# Mutating a minibinder against a PIN domain protein

The target is a PIN domain-containing protein from Eubacteriales, possibly one domain of a larger chain: MNVLVDSSAVLALLNGRDQWHPAAVAVLEHLVSGKVCFLMTNFLIAETHTLLLSRLGRDIAREWLLNYDWNIIHITREDEALAREIIGKYRDKDFSFIDATSFIIMQKYNLRLAFTFDQHFKQFGFERLSKNPPGPFTNK

The starting design is a minibinder of 64 residues: MKVSREELEELRRAYEEELRARPGMSEKELEKAENAYYLAYYFAVEEGKTLEFALRIMRKIIRR

Modelled complex:
Amino acid sequence: MNVLVDSSAVLALLNGRDQWHPAAVAVLEHLVSGKVCFLMTNFLIAETHTLLLSRLGRDIAREWLLNYDWNIIHITREDEALAREIIGKYRDKDFSFIDATSFIIMQKYNLRLAFTFDQHFKQFGFERLSKNPPGPFTNK
Amino acid sequence: MKVSREELEELRRAYEEELRARPGMSEKELEKAENAYYLAYYFAVEEGKTLEFALRIMRKIIRR
Repeated sequence: MNVLVDSSAVLALLNGRDQWHPAAVAVLEHLVSGKVCFLMTNFLIAETHTLLLSRLGRDIAREWLLNYDWNIIHITREDEALAREIIGKYRDKDFSFIDATSFIIMQKYNLRLAFTFDQHFKQFGFERLSKNPPGPFTNK
Repeated sequence: MKVSREELEELRRAYEEELRARPGMSEKELEKAENAYYLAYYFAVEEGKTLEFALRIMRKIIRR
């Protein structure tokens, strides 16, 4: 099972003071049974490192960036164009450009599930593994 | 699947030993140490890194 991971999930896991930390750890512990493949885009890697650097400091951010072993999907020019169309279409939503590229990648690879605490994924029509208890992490 | 409960307990004990060795840490240093522990936990559980690797990363950050 392939699941997209966004910056909010990584921040929740690594920061014990994050409001979502207990939920993030619980999701991870249930997924240890091992049939989940986590994916990030190169845009999400960049966003995550930037947020780790500002919130948790350079040592945490450096070691995460240098030692992660994600399957990385690289955003293409076509993906960017489609994401820009999403931004233009959903005038009543606060989607970031990175959110939009994540949605395009999920559509492109037929992914339904995201490990995220960002409500935008649900707003766009995807399921979240990180929903508050009794959360989606108890679903297949 | 790659990490055992015993390995997670060992990681926690190692973290606590690092704190005991450094009783004079500021609140900011304690927070960094805690985040280093969760980074190591993440590598062990999510990334499937060995306990040895996770311990090395945690200690590297705390001992700086």

The site is largely helical. Target residues L13, L14, L28, V32, F38, W64 and W70 form a hydrophobic surface, bordered by R17, the acidic D59 and E63, and the stretch from N67 to D69. The binder lays helix 2 across this surface, while helix 3 runs beside target D59, E63 and N67.

All structures and changes in binding described here come from computational prediction, with no laboratory measurement. Each candidate is made from the running best and compared with it.

## Y42V/E46Q

Both positions lie on binder helix 2. Y42 touches target L13 and L14 and hydrogen-bonds to W64 and W70, while binder E46 rests against target L28, F38 and W70.

Predicted affinity increases, and this candidate becomes the running best. V42 keeps only the contacts with target L13 and L14. Q46 touches target W70 and hydrogen-bonds to the backbone of D69, a bond that binder E47 gives up. Removing a charge from hydrophobic surroundings may help, as may relieving crowding, but the two effects cannot be separated.

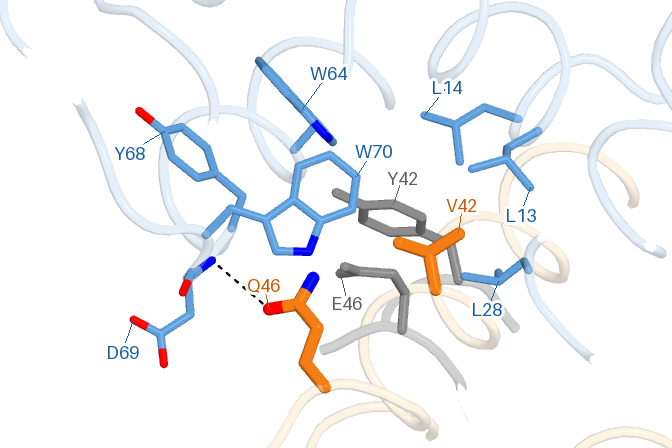
Y42V/E46Q, with old side chains in gray, new ones in orange, and target residues including L13, L14, D69 and W70 in blue. Throughout, dashed lines are the polar contacts of just the one model drawn; only those that persist from model to model count as bonds in the text.

## N35L/L39Y

On helix 2, N35 leans on target I60, and L39 sits among target L14, E63 and W64.

The candidate ranks far worse and is dropped. The model cannot place it reliably on the target, so there are no new contacts to read. One plausible cause is that tyrosine is too large for the space leucine fills.

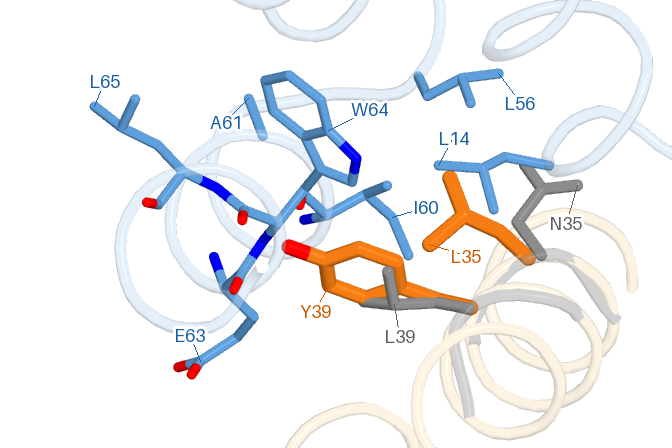
N35L/L39Y laid onto the earlier design's pose, near target L14, I60, E63 and W64.

## N35S/V45N

Binder N35, next to target I60, is shortened. Farther along helix 2, V45, which touches target L28 and V32, becomes polar.

Computed binding is about unchanged, and the running best stays. S35 keeps target I60 and adds a hydrogen bond to the backbone of L14, while binder N45 retains only target V32. A small gain may offset a small loss, or both positions may be tolerant.

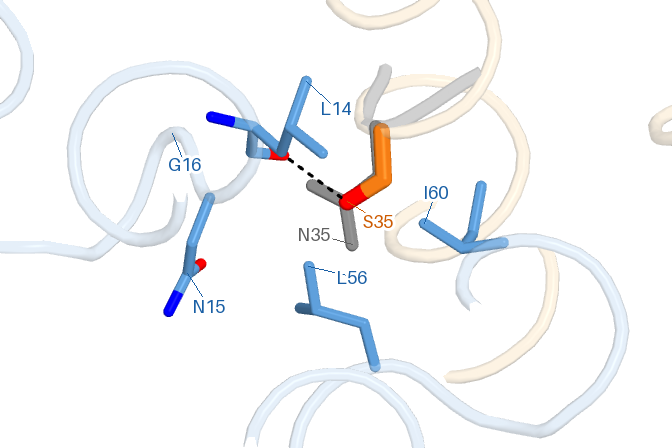
N35S beside target L14, N15, G16 and I60.

## E31Y/N35A

In helix 2, E31 forms a salt bridge with target R17, and N35 contacts target I60.

This candidate is less likely to bind, by the model, and is set aside. Y31 lies against target R17 and hydrogen-bonds to it, and A35 still reaches target I60. A neutral hydrogen bond may be a poor substitute for a charge pair, though the alanine could also contribute.

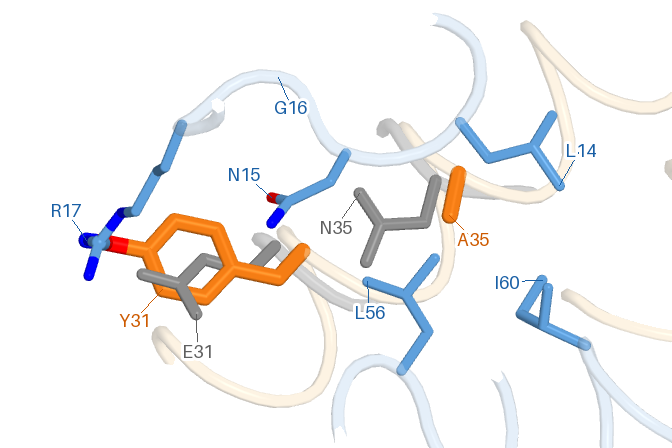
E31Y/N35A with target residues including R17, L56 and I60.

## N35Y/Q46R

Two helix 2 side chains grow. N35 touches target I60, and Q46 meets target W70 and the backbone of D69.

The ranking hardly moves, so neither mutation is kept. Y35 spreads over target N15, L56 and I60. R46 stays on target W70 and forms a salt bridge with D69, while binder V45 loses target V32. The added contacts bring no net gain, perhaps because water competes for the polar ones.

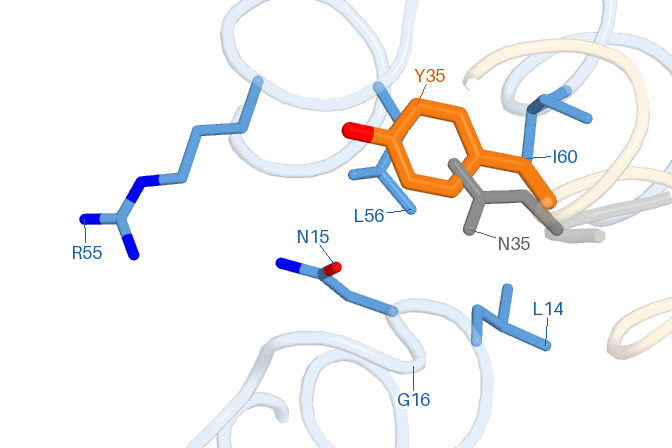
N35Y among target N15, R55, L56 and I60.

## E27I/F43Y

Early in helix 2, E27 pairs with target R17. Near the other end, F43 rests on target N67 and Y68.

Predicted affinity decreases sharply, and the pair is discarded. I27 has no lasting contact. Y43 keeps its neighbors and adds hydrogen bonds to the target backbone at E63, W64 and Y68, yet binder I57 loses target E63 and binder R64 loses its salt bridge to target D59. Making room for the hydroxyl may displace helix 3.

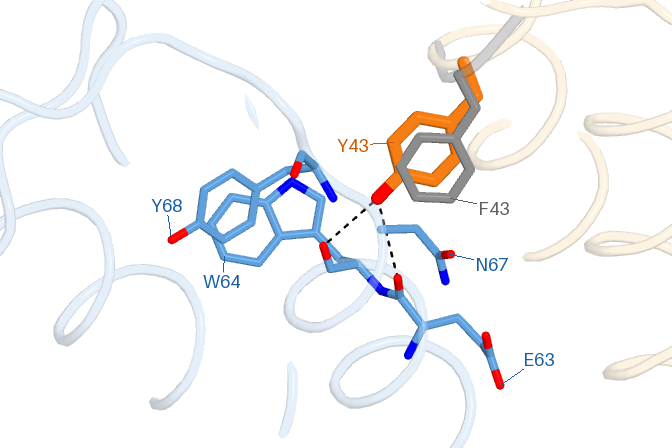
F43Y next to target E63, W64, N67 and Y68.

## Q46H/F53N

Q46 on helix 2 contacts target D69 and W70, and F53 on helix 3 lies against target N67.

The candidate is about as likely to bind, by the model, and is not adopted. H46 turns to target L28 and F38, N53 makes no steady contact, and binder E47 regains target Y68 and the D69 backbone. Either the ring at position 53 matters little, or the changes around position 46 compensate for it.

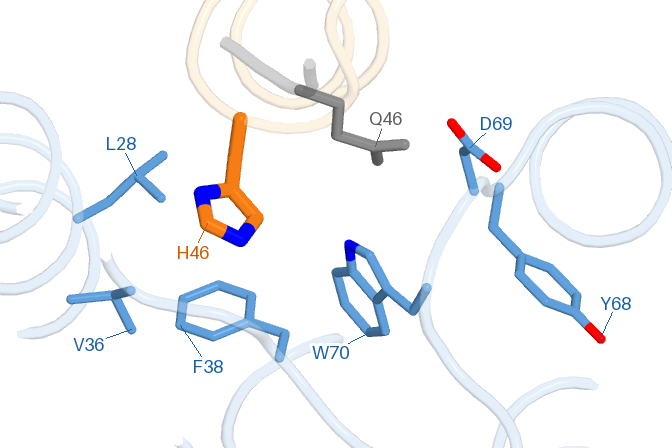
Q46H with target L28, F38, D69 and W70.

## F43M/I61A

F43 on helix 2 touches target N67 and Y68. I61 on helix 3 sits against target D59, I60 and E63.

Computed binding goes down, and the running best stands. M43 keeps the old contacts and adds target W64, but A61 only grazes target I60 and E63. Binder K49 trades its hydrogen bond to target N67 for a salt bridge with D69. Thinner packing under helix 3 is a reasonable explanation, although the methionine may share the cost.

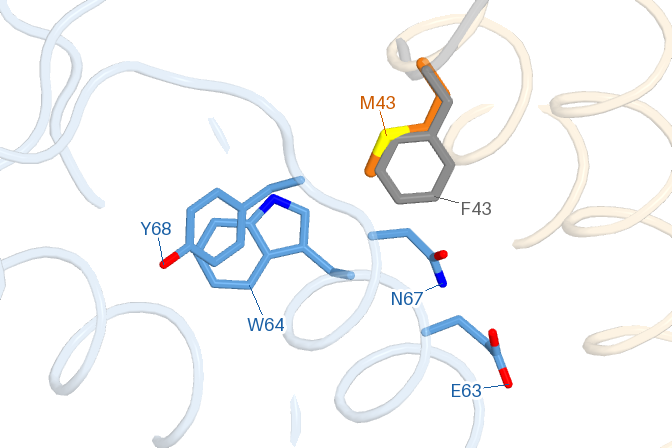
F43M beside target W64, N67 and Y68.

## E34K/I61H

E34 on helix 2, a salt-bridge partner of target R17, has its charge reversed. Binder I61, against target D59, I60 and E63, becomes a polar ring.

This pair ranks much worse and is not carried forward. K34 merely brushes target G16. H61 hydrogen-bonds to target E63 but leaves I60, and binder K32 and N35 lose target D59 and I60, respectively. Repulsion from target R17 and poorer cover over I60 may both be at work.

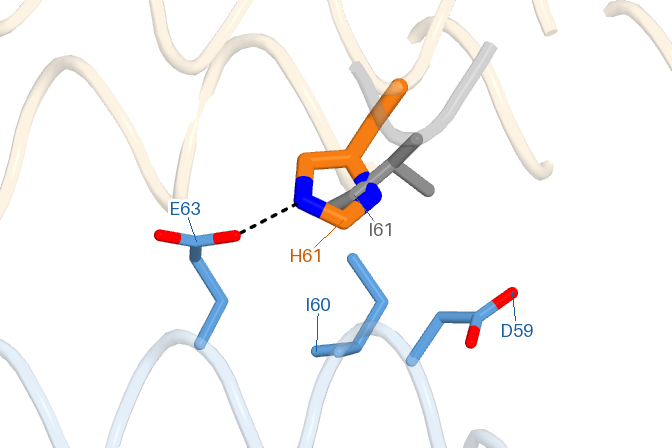
I61H facing target D59, I60 and E63.

## E34D/I57W

Binder E34, paired with target R17, keeps its charge but is shortened. I57 on helix 3, which touches target E63, becomes much larger.

The candidate is far less likely to bind, by the model, and is dropped. No dependable arrangement of the complex emerges. Aspartate may fall short of the arginine, or tryptophan may wedge the helices apart, but there are no contacts to test either idea.

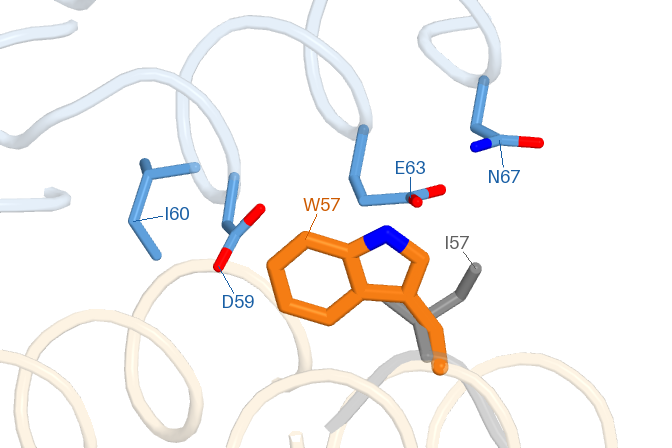
I57W superimposed on the earlier design's pose, near target D59, I60, E63 and N67.

## Y41I/I57H

Y41 on helix 2 touches target L28 and hydrogen-bonds to E29. I57 on helix 3 contacts target E63.

Predicted affinity decreases, so the running best is retained. I41 cannot make the hydrogen bond and scarcely reaches target L28, while H57 only skims target E63 and N67. Both replacements seem to fit more loosely, and either could account for the decline.

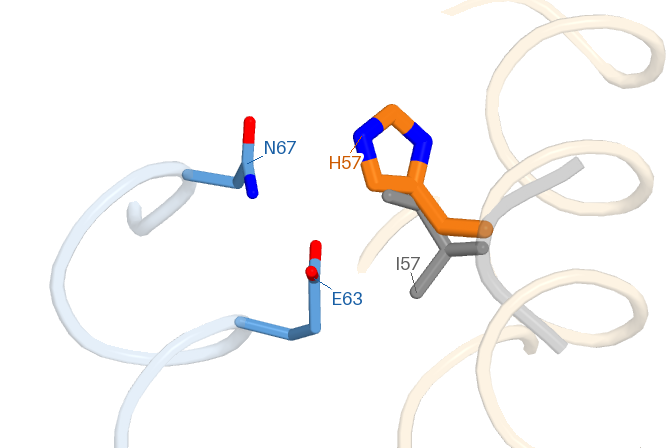
I57H near target E63 and N67.

## E27Y/K32F

Two charged residues on helix 2 become aromatic. E27 forms a salt bridge with target R17, and K32 does so with target D59.

Computed binding stays roughly level, and the mutations are not kept. Y27 lies against target R17, and F32 moves onto target I60. New packing may repay the lost charge pairs, and it appears that neither salt bridge is indispensable.

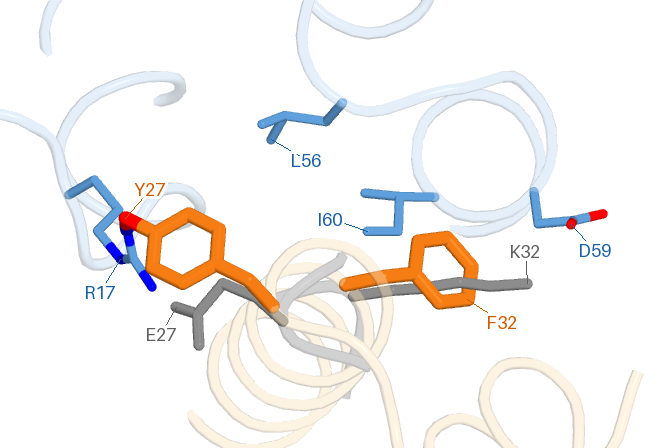
E27Y/K32F with target R17, L56, D59 and I60.

## L39Y/K60H

L39 on helix 2 nestles among target L14, E63 and W64. K60 on helix 3 forms a salt bridge with target E63.

Computed binding goes down steeply, and the candidate is discarded. Its placement is too uncertain to give contacts. L39Y has now met this result with different partner mutations, which points to crowding at position 39, although it has not been tried alone.

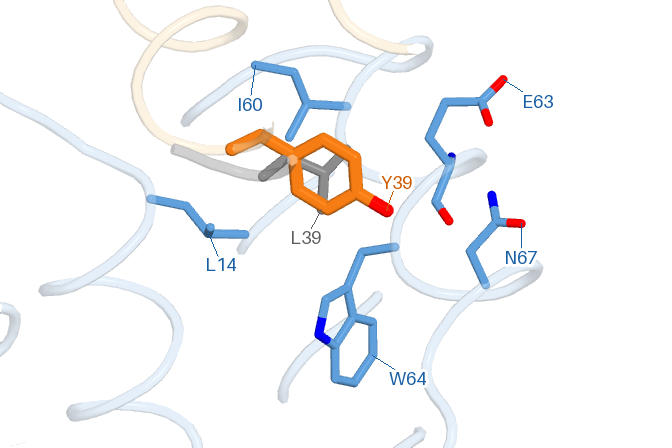
L39Y amid target L14, I60, E63 and W64.

## E31D/F53H

E31 on helix 2 pairs with target R17, and F53 on helix 3 covers target N67.

The candidate ranks worse and is left behind. D31 preserves the salt bridge, H53 makes only glancing contact with target N67, and binder Y38 loses its hydrogen bond to target H21. Since F53N is tolerated in an earlier pair, the shorter acid may be pulling helix 2 out of position, but the contacts do not settle this.

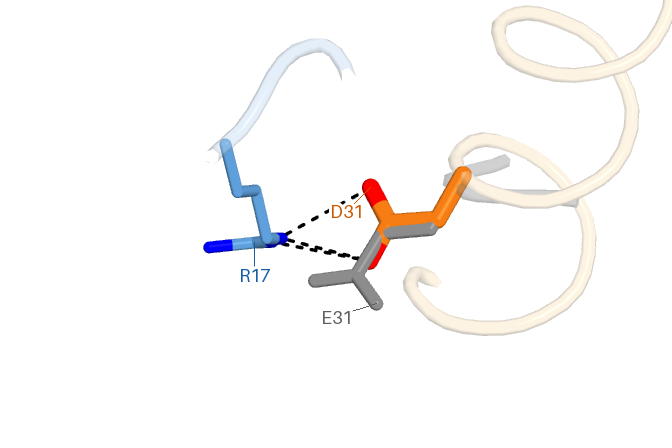
E31D beside target R17.

## Q46M/K60R

Q46 on helix 2 touches target W70 and hydrogen-bonds to the D69 backbone. K60 on helix 3 pairs with target E63.

This candidate is more likely to bind, by the model, and becomes the running best. M46 reaches into a pocket formed by target V5, L13, L28, F38, W70 and F115. R60 keeps the salt bridge, and binder E47 recovers target Y68 and the D69 backbone. A long, flexible, nonpolar side chain plausibly fills this pocket better than the polar ones tried before it, though the arginine may contribute too.

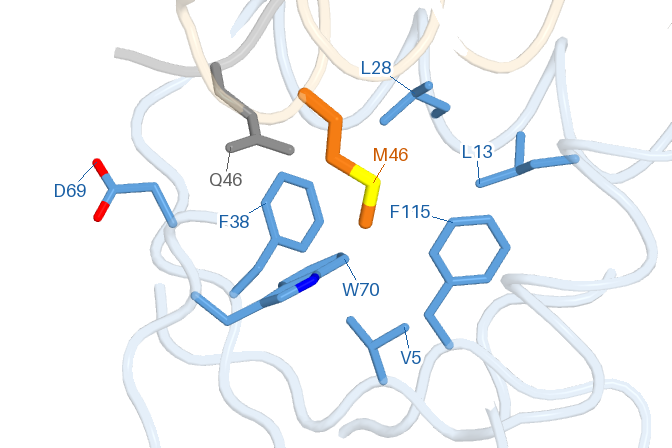
Q46M with target V5, L13, L28, F38, W70 and F115.

## K32R/L39A

On helix 2, K32 lies against target D59 in a salt bridge, and L39 contacts target L14, E63 and W64.

Predicted affinity decreases, and neither mutation is retained. R32 maintains the salt bridge. A39 touches target L14 and makes a backbone hydrogen bond to Y68, but loses target E63 and W64. Alanine probably underfills the space that tyrosine seems to overfill.

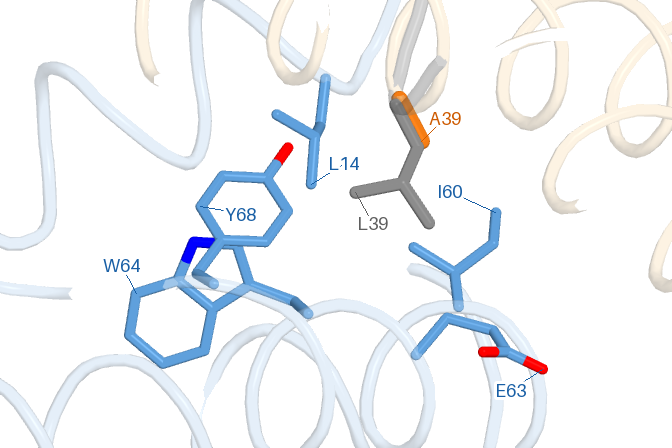
L39A near target L14, E63, W64 and Y68.

## E47F/R60A

E47 on helix 2 touches target Y68 and hydrogen-bonds to W70 and the D69 backbone. R60 on helix 3 pairs with target E63.

The candidate ranks about the same, leaving the running best in place. F47 lies along target Y68, D69 and W70, A60 has no stable partner, and binder M46 no longer reaches target V5 or F115. The ring's packing may balance these losses.

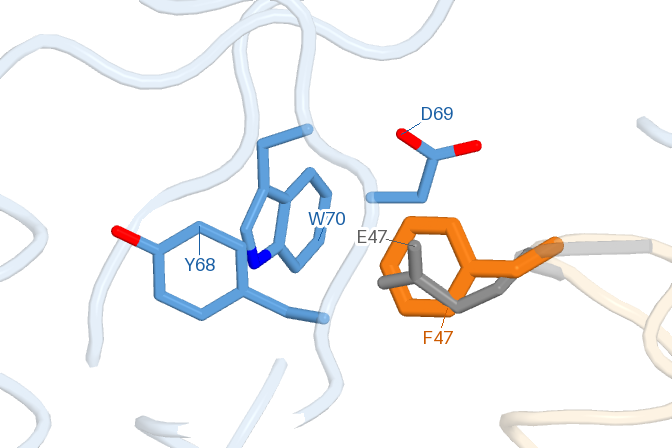
E47F alongside target Y68, D69 and W70.

## V42A/M46I

On helix 2, V42 touches target L13 and L14, and M46 fills the pocket that extends to target V5 and F115.

Computed binding goes down, and the pair is rejected. A42 hardly meets target L14 and L28, and I46 contacts only target L28 and F38. Isoleucine is hydrophobic but shorter than methionine and branched, so lost reach at both positions is the likely cause.

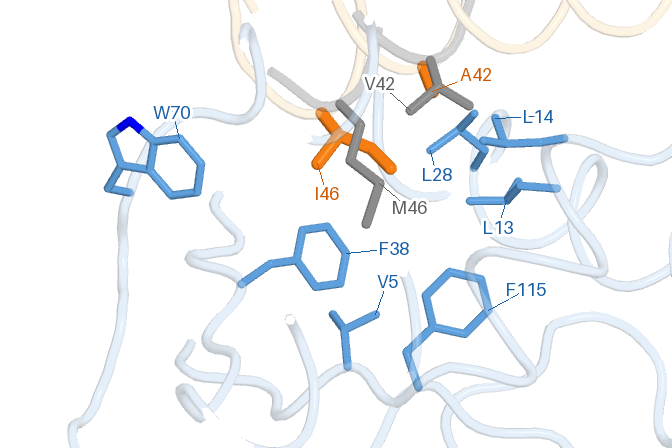
V42A/M46I with target V5, L13, L14, L28, F38 and F115.

## The final design

The best design overall carries Y42V/E46M/K60R and ranks far better than the start, with a confidently predicted interface.

Its sequence is: MKVSREELEELRRAYEEELRARPGMSEKELEKAENAYYLAYVFAVMEGKTLEFALRIMRRIIRR

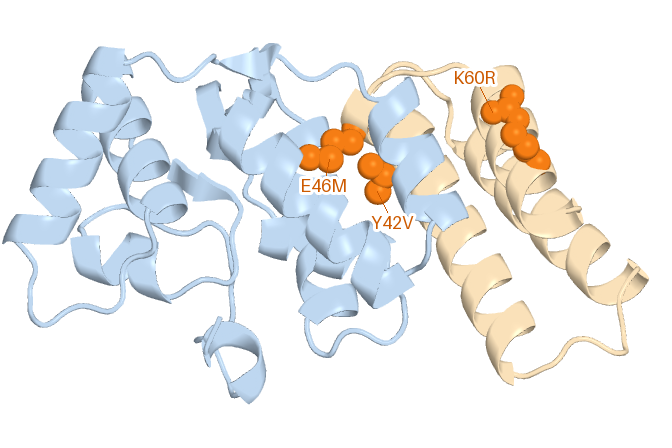
The final complex, with the target in pale blue, the binder in pale orange and the side chains of Y42V/E46M/K60R as orange spheres.

## What this target wants from a binder

The predictions favor a closely fitted hydrophobic face on helix 2. Binder position 46 does best with methionine, which reaches past target L28 and F38 to V5 and F115. Valine suits position 42, over target L13 and L14, and leucine suits position 39, against target L14 and W64. Around this core, the favored design keeps binder Y38 on target H21, binder Y41 on target E29 and binder F43 on target N67.

At the edges, the predictions favor glutamates at binder positions 31 and 34, facing target R17, and isoleucines at 57 and 61, against the target helix bearing I60 and E63. Arginine at binder position 60 pairs with target E63 but appears replaceable, and binder positions 27, 32, 35, 45, 47 and 53 each accept some change.

The predictions argue against tyrosine at binder position 39 or 43, tryptophan at 57, histidine at 57 or 61, alanine at 39, 42 or 61, and shortening or removing the acids at 31 and 34. Because every candidate changes two residues, these preferences for single positions remain inferences.